A Minibinder for Bacterial Acyl Carrier Protein

Let's begin with a serine, set between an aspartate and a leucine at the start of a helix. In bacterial acyl carrier protein, our target, this serine bears the phosphopantetheine arm that holds growing acyl chains.

Here is the target: MDHEALTQLVAETFGIAPDRVRDELAYESIPEWDSLNHVNLMLALEQRTGRSIDEDTMVELTTVAAIREFVAR

And here is the starting binder, 92 residues long: SSAVEGESEEEREVRERLRKVLRELIDYSLRKKRFDKEALREALEGSDSSLEAFARAVRRLLEQFEGETDPELREIILKAKRVVQRAERAAQ

Backbone model:
Amino acid sequence: MDHEALTQLVAETFGIAPDRVRDELAYESIPEWDSLNHVNLMLALEQRTGRSIDEDTMVELTTVAAIREFVAR
Amino acid sequence: SSAVEGESEEEREVRERLRKVLRELIDYSLRKKRFDKEALREALEGSDSSLEAFARAVRRLLEQFEGETDPELREIILKAKRVVQRAERAAQ
């Protein structure tokens, strides 16, 4: 999953413009990144990457930067 | 937020309240306690379905917390149960 594909996924999940998807964007730093949309994003990431994201990982992937690092490994 | 086609104003209002209590349950689960990922998937899918299906999905999610003693969680559960009951009545 490349950088642009992740940007688009986050933007679509939160209903925000792609240019707002920056590395420092964080869980609950904007109203659109609430608990419900966080789980929506984690489940979409599982589907797109084929990788399992357990509950411990879900609470760690709380910034765009962390998610980029996760999908790059 | 978009209303489901054909819903009354009361049904739309209750749907939003269901979404709010679901958000509270998920937030608690993320902060405090592991939760069943499949139950969450079902609840999220229900949130885009009929009001009856949504209420049923939230009720099933509440079963994951049966027997829990944490006062914060019990307060959220009580609120959620009242909203689910209201949703079930509105969907009739």

The structures and outcomes you will see are all computed, with no affinity measurement behind them.

Our serine is the target's S35. Its helix presents hydrophobic L36, V39 and L43, and then acidic E46; nearby, another helix offers E55, D56, M58 and V59. The binder meets this surface with its first two helices and the loop between them. In each round, a script changes the running best, and we compare the variant against it.

1. We start with L to I at position 40, and predicted affinity is about the same. In the binder's second helix, L40 rests against the target's V39. Isoleucine only grazes that valine, while the binder's F35 picks up a contact with it, which may compensate. We keep the starting design.

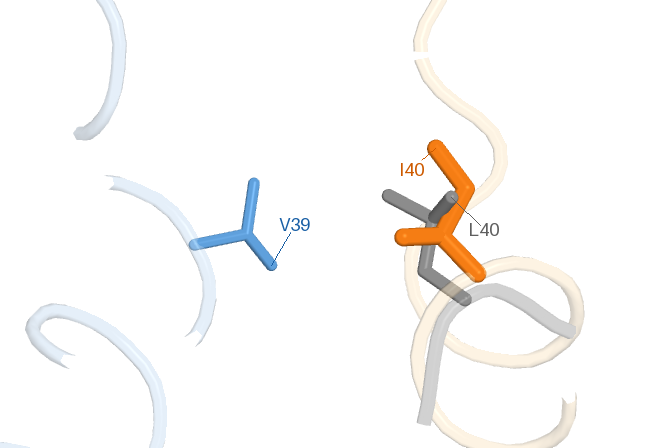
L to I at position 40 beside the target's V39, with the old side chain gray, the new one orange and target residues blue. Dashes in these pictures mark polar contacts in a single prediction; some don't hold up in repeat predictions, and the text doesn't count them.

2. F to V at position 35 brings a predicted gain. Like the phenylalanine, this loop valine lies against the target's E55 and M58, but it adds a backbone hydrogen bond to E55. The binder's L30 also reaches the target's M58, and its K37 hydrogen-bonds to the target's S52. The smaller side chain probably lets the loop settle closer. This becomes the running best.

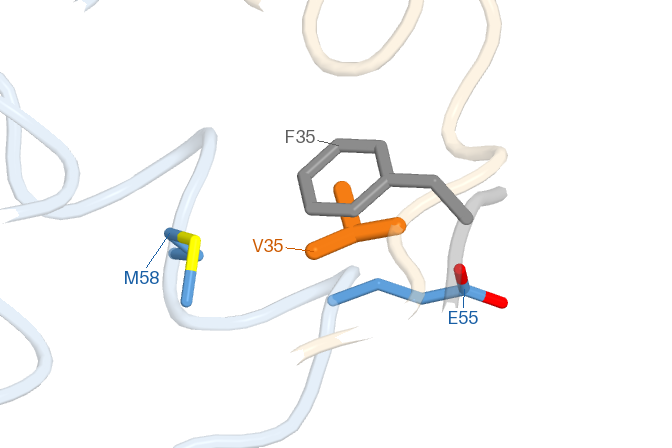
F to V at position 35, with the target's E55 and M58.

3. Next come K to H at position 33, L to Y at position 40 and R to N at position 41, and the variant is far inferior by the score. The loop histidine still touches the target's V59 but, being shorter and mostly neutral, lacks lysine's salt bridge to D56. Tyrosine loses the target's V39, and asparagine hardly reaches L43. Any of these could contribute, and none is kept.

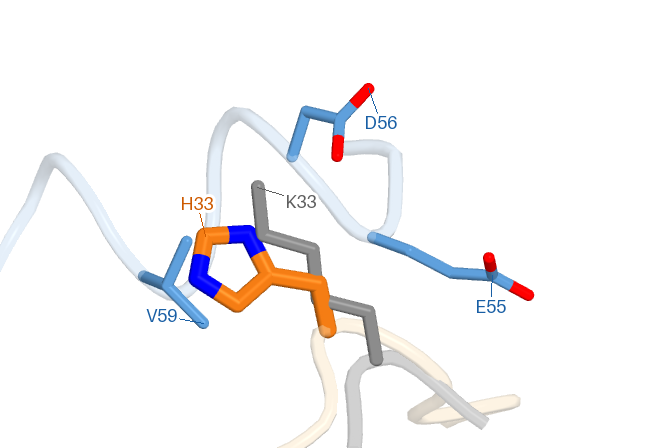
K to H at position 33, near the target's E55, D56 and V59.

4. With R to F at position 19, L to V at position 40 and L to I at position 44, predicted affinity falls. Phenylalanine loses arginine's faint touch on the target's L36. Valine keeps the target's V39, but isoleucine lets it go, holding L36 and N40. The binder's R23 also loses its backbone hydrogen bond to the target's S35, so the fit may have shifted. The running best stands.

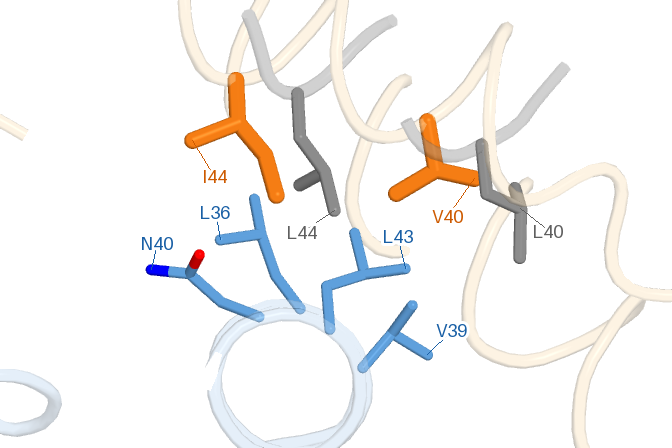
L to I at position 44 and L to V at position 40, with the target's L36, V39, N40 and L43.

5. Now take I to D at position 26, L to P at position 30 and K to L at position 37: the predicted loss is large. The variant cannot be placed reliably, so we reason from the old contacts. The binder's I26 and L30, in the first helix, cover the target's S35 and V39, and its K37 pairs with the target's E46. Burying an acid, disrupting a helix with proline and removing a salt bridge are all plausible costs.

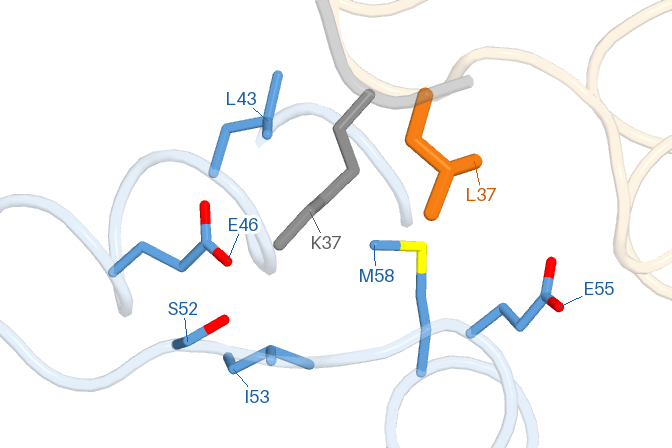
K to L at position 37, overlaid on the earlier pose, near the target's L43, E46, I53 and M58.

6. R to A at position 23, D to A at position 27 and Q to K at position 64 together come out ahead in the prediction. Alanine 23 keeps the backbone hydrogen bond to the target's S35. Its predecessor's salt bridge to the target's D34 passes to the binder's R19, which joins L22 against the target's L36. Alanine 27 removes an acid near the target's E28, presumably easing repulsion, and position 64 makes no steady contact. We cannot divide the credit, and all three go forward.

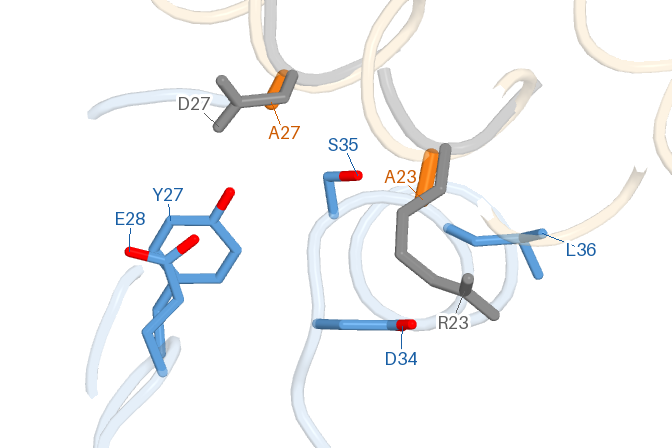
R to A at position 23 and D to A at position 27, with the target's Y27, E28, D34, S35 and L36.

7. After L to I at position 30, K to M at position 33 and L to F at position 40, predicted binding is much weaker. The binder's L30 spans the target's S35, H38, V39, M58 and V59; isoleucine, branching nearer the backbone, retains only S35. Methionine has no charge to offer the target's D56, and phenylalanine misses V39. Both shape and charge seem to suffer, and we discard the variant.

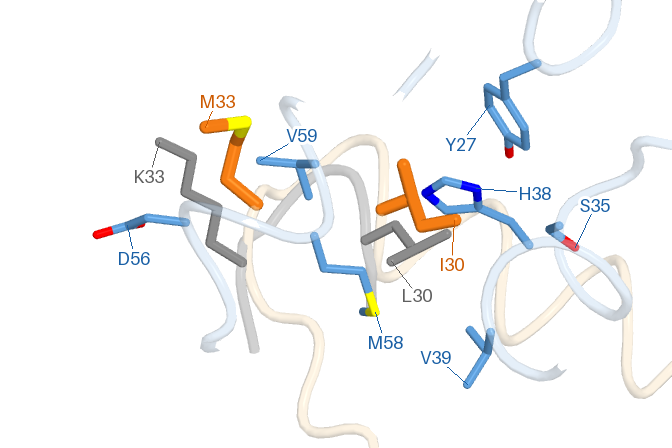
L to I at position 30 and K to M at position 33, with the target's S35, H38, V39, D56, M58 and V59.

8. A single change, K to E at position 37, gives a large predicted loss. This lysine in the second helix lays its hydrocarbon stem along the target's L43 and M58, while its amine pairs with E46 and hydrogen-bonds to the I53 backbone. The variant has no dependable placement. Glutamate cannot donate that bond and probably repels E46, so lysine stays.

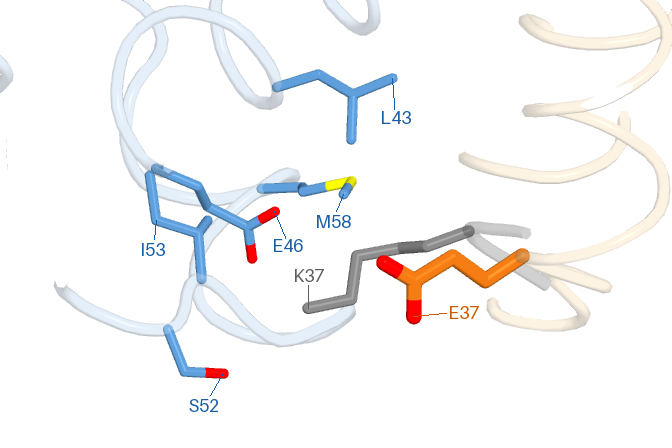
K to E at position 37, with the target's L43, E46, S52, I53 and M58.

9. The combination of R to W at position 19, K to R at position 33 and V to K at position 35 comes out far behind in the prediction. Its position on the target is uncertain. Tryptophan cannot replace the salt bridge to the target's D34, and lysine may crowd the loop near M58. Arginine preserves the charge facing the target's D56, but we cannot judge it separately.

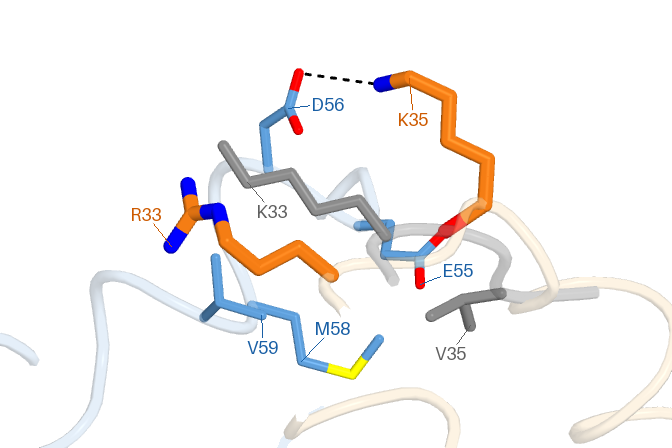
V to K at position 35 and K to R at position 33, with the target's E55, D56, M58 and V59.

10. For A to E at position 27, K to E at position 37 and A to R at position 90, predicted affinity falls sharply. Glutamate 37 still touches the target's L43, but sits near E46, acid against acid. Position 27 only brushes the target's Y27 and S35, as before, and position 90 has no steady contact. Given round 8, the charge reversal could account for the result.

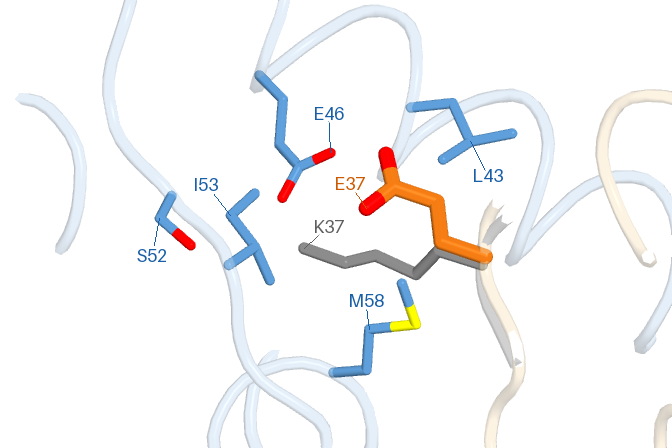
K to E at position 37, among the target's L43, E46, I53 and M58.

11. We try A to Y at position 23, L to V at position 30 and K to N at position 33, and the result is far inferior by the score. No trustworthy arrangement emerges. Tyrosine may crowd the backbone bond to the target's S35, valine may be too short to span H38 and M58, and neutral asparagine cannot form a salt bridge with D56.

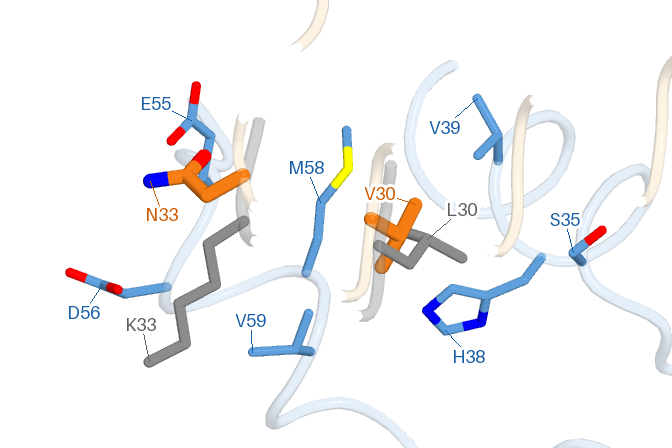
L to V at position 30 and K to N at position 33, overlaid on the earlier pose, with the target's S35, H38, D56, M58 and V59.

12. A to P at position 27, R to Q at position 34 and K to R at position 37 make predicted binding much weaker. Arginine 37 keeps the salt bridge to the target's E46 but loses L43, M58 and the I53 backbone. Glutamine gives up a slight touch on the target's E55. Proline may distort the first helix, since the binder's I26 and L30 both leave the target's S35. Keeping the charge at 37 does not rescue this combination.

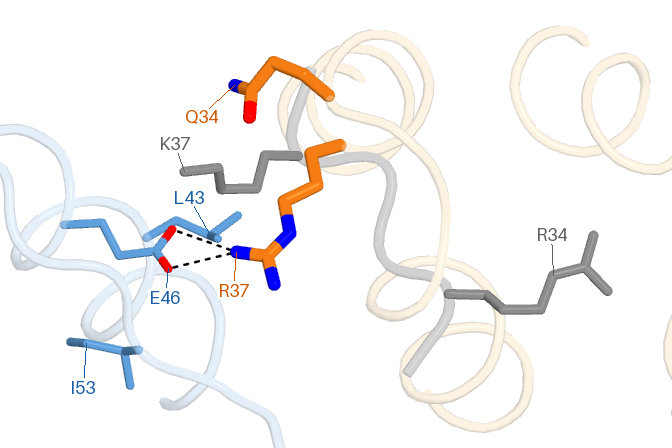
K to R at position 37 and R to Q at position 34, with the old binder overlaid on the new pose, near the target's L43, E46 and I53.

13. On its own, L to G at position 30 causes a large predicted loss. The model no longer places the binder with confidence. Glycine removes the side chain that bridges the target's S35, H38 and V39 to its M58 and V59, and may also loosen the binder's helix. We keep leucine.

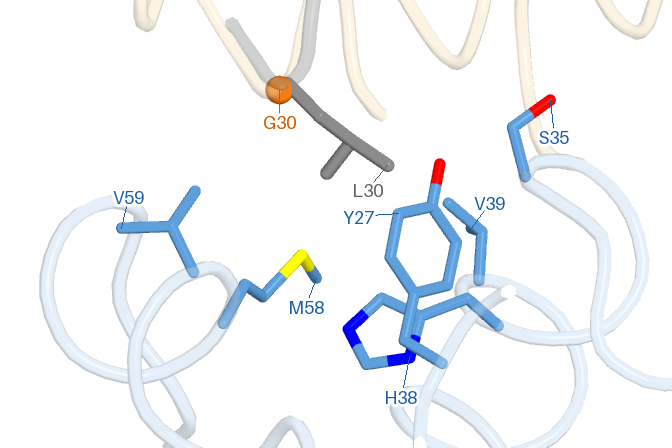
L to G at position 30, overlaid on the earlier pose, with the target's S35, H38, V39, M58 and V59.

14. With S to M at position 29, G to A at position 46 and R to E at position 82, predicted affinity rises. None of these positions contacts the target steadily, before or after. The binder's V35, L40 and R41 even lose their packing against the target's E55, V39 and L43, respectively, so contacts do not explain the gain. Methionine and alanine favor helices and might steady the fold. This is our new running best.

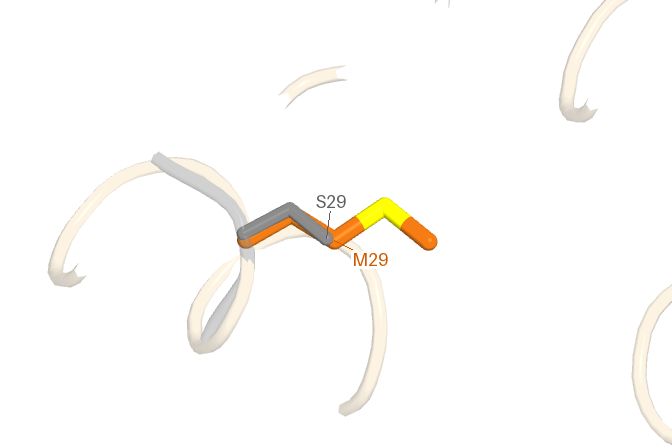
S to M at position 29, with no target residue close enough to be drawn.

15. A to Y at position 23, I to T at position 26 and L to F at position 44 leave the variant far behind in the prediction. Tyrosine trades the backbone bond to the target's S35 for contacts with H38, V39 and V59. Threonine keeps only the target's V39, and phenylalanine moves from L36 and V39 to S35. The binder's R19 also loses the target's D34, suggesting that the bulky rings displace the binder.

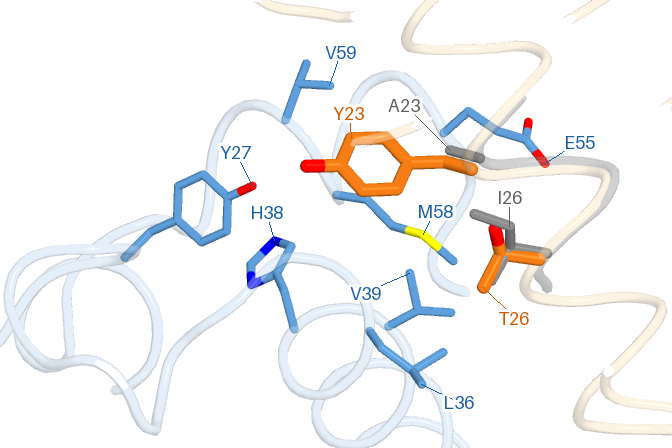
A to Y at position 23 and I to T at position 26, with the old binder overlaid on the new pose, near the target's L36, H38, V39 and V59.

16. Consider A to R at position 23, K to E at position 37 and K to L at position 81: predicted affinity drops steeply. The binding arrangement is unresolved. Position 81 has no steady target contact in the running best, and arginine 23 is present in the starting interface. The likeliest cause is again an acid facing the target's E46.

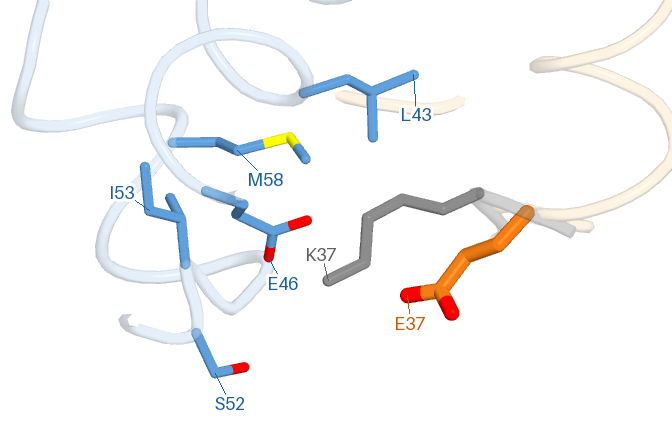
K to E at position 37, overlaid on the earlier pose, near the target's L43, E46, I53 and M58.

17. L to M at position 22, A to L at position 23 and K to F at position 37 are far inferior by the score. Methionine loses the target's L36, while leucine keeps the backbone bond to S35. Phenylalanine spreads across the target's V39, M42, L43, E46, I53 and M58, and the binder's R41 takes over the E46 salt bridge. But the bond to the I53 backbone disappears, as do the bridges to the target's D34 and D56. Broader packing apparently cannot repay these losses.

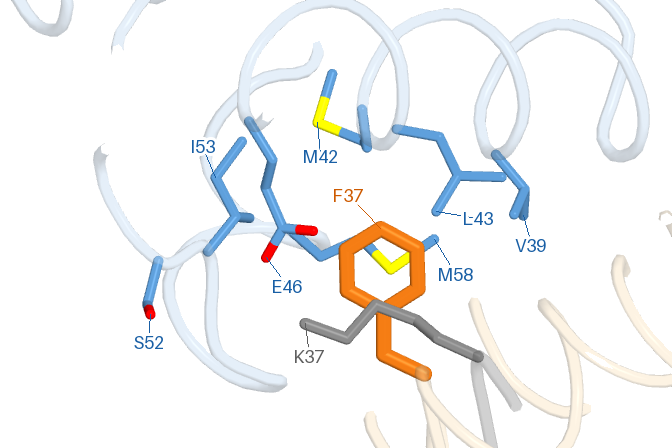
K to F at position 37, with the target's V39, M42, L43, E46, I53 and M58.

The overall best is the design from round 14, which also carries the changes from rounds 2 and 6. It is far superior to the start by the score, and its interface is predicted with confidence.

Here is its sequence: SSAVEGESEEEREVRERLRKVLAELIAYMLRKKRVDKEALREALEASDSSLEAFARAVRRLLEKFEGETDPELREIILKAKEVVQRAERAAQ

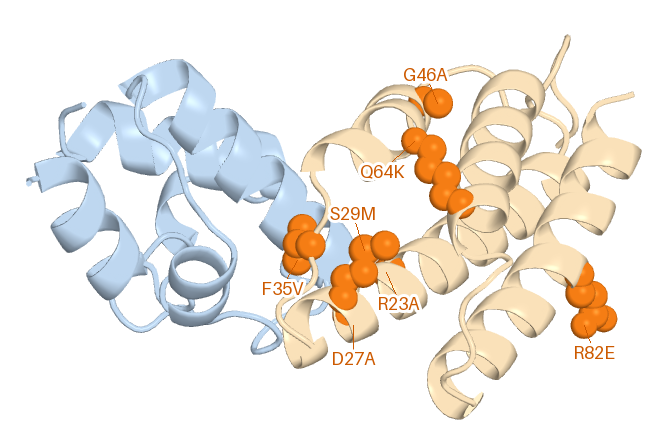
The final complex, target pale blue and binder pale orange, with side chains that differ from the start as orange spheres.

So what does this target want? The predictions favor an aliphatic center: the binder's L22, I26 and L44 around the target's L36 and V39, and its L30 reaching from S35 and H38 to M58 and V59. Around that center they favor positive charges, with the binder's R19, K33 and K37 facing the target's D34, D56 and E46, respectively. They also favor compact side chains where backbone hydrogen bonds form, with the binder's A23 at the target's S35 and its V35 at the target's E55.

Single changes give the firmest support to lysine at 37, leucine at 30 and valine at 35, and suggest that position 40 tolerates isoleucine. By these predictions, avoid an acid at 37 and glycine at 30. On the weaker evidence of combined changes, also avoid an acid at 27, proline in the first helix, large rings at 23, 40 or 44, and losing the positive charges that meet the target's acidic rim.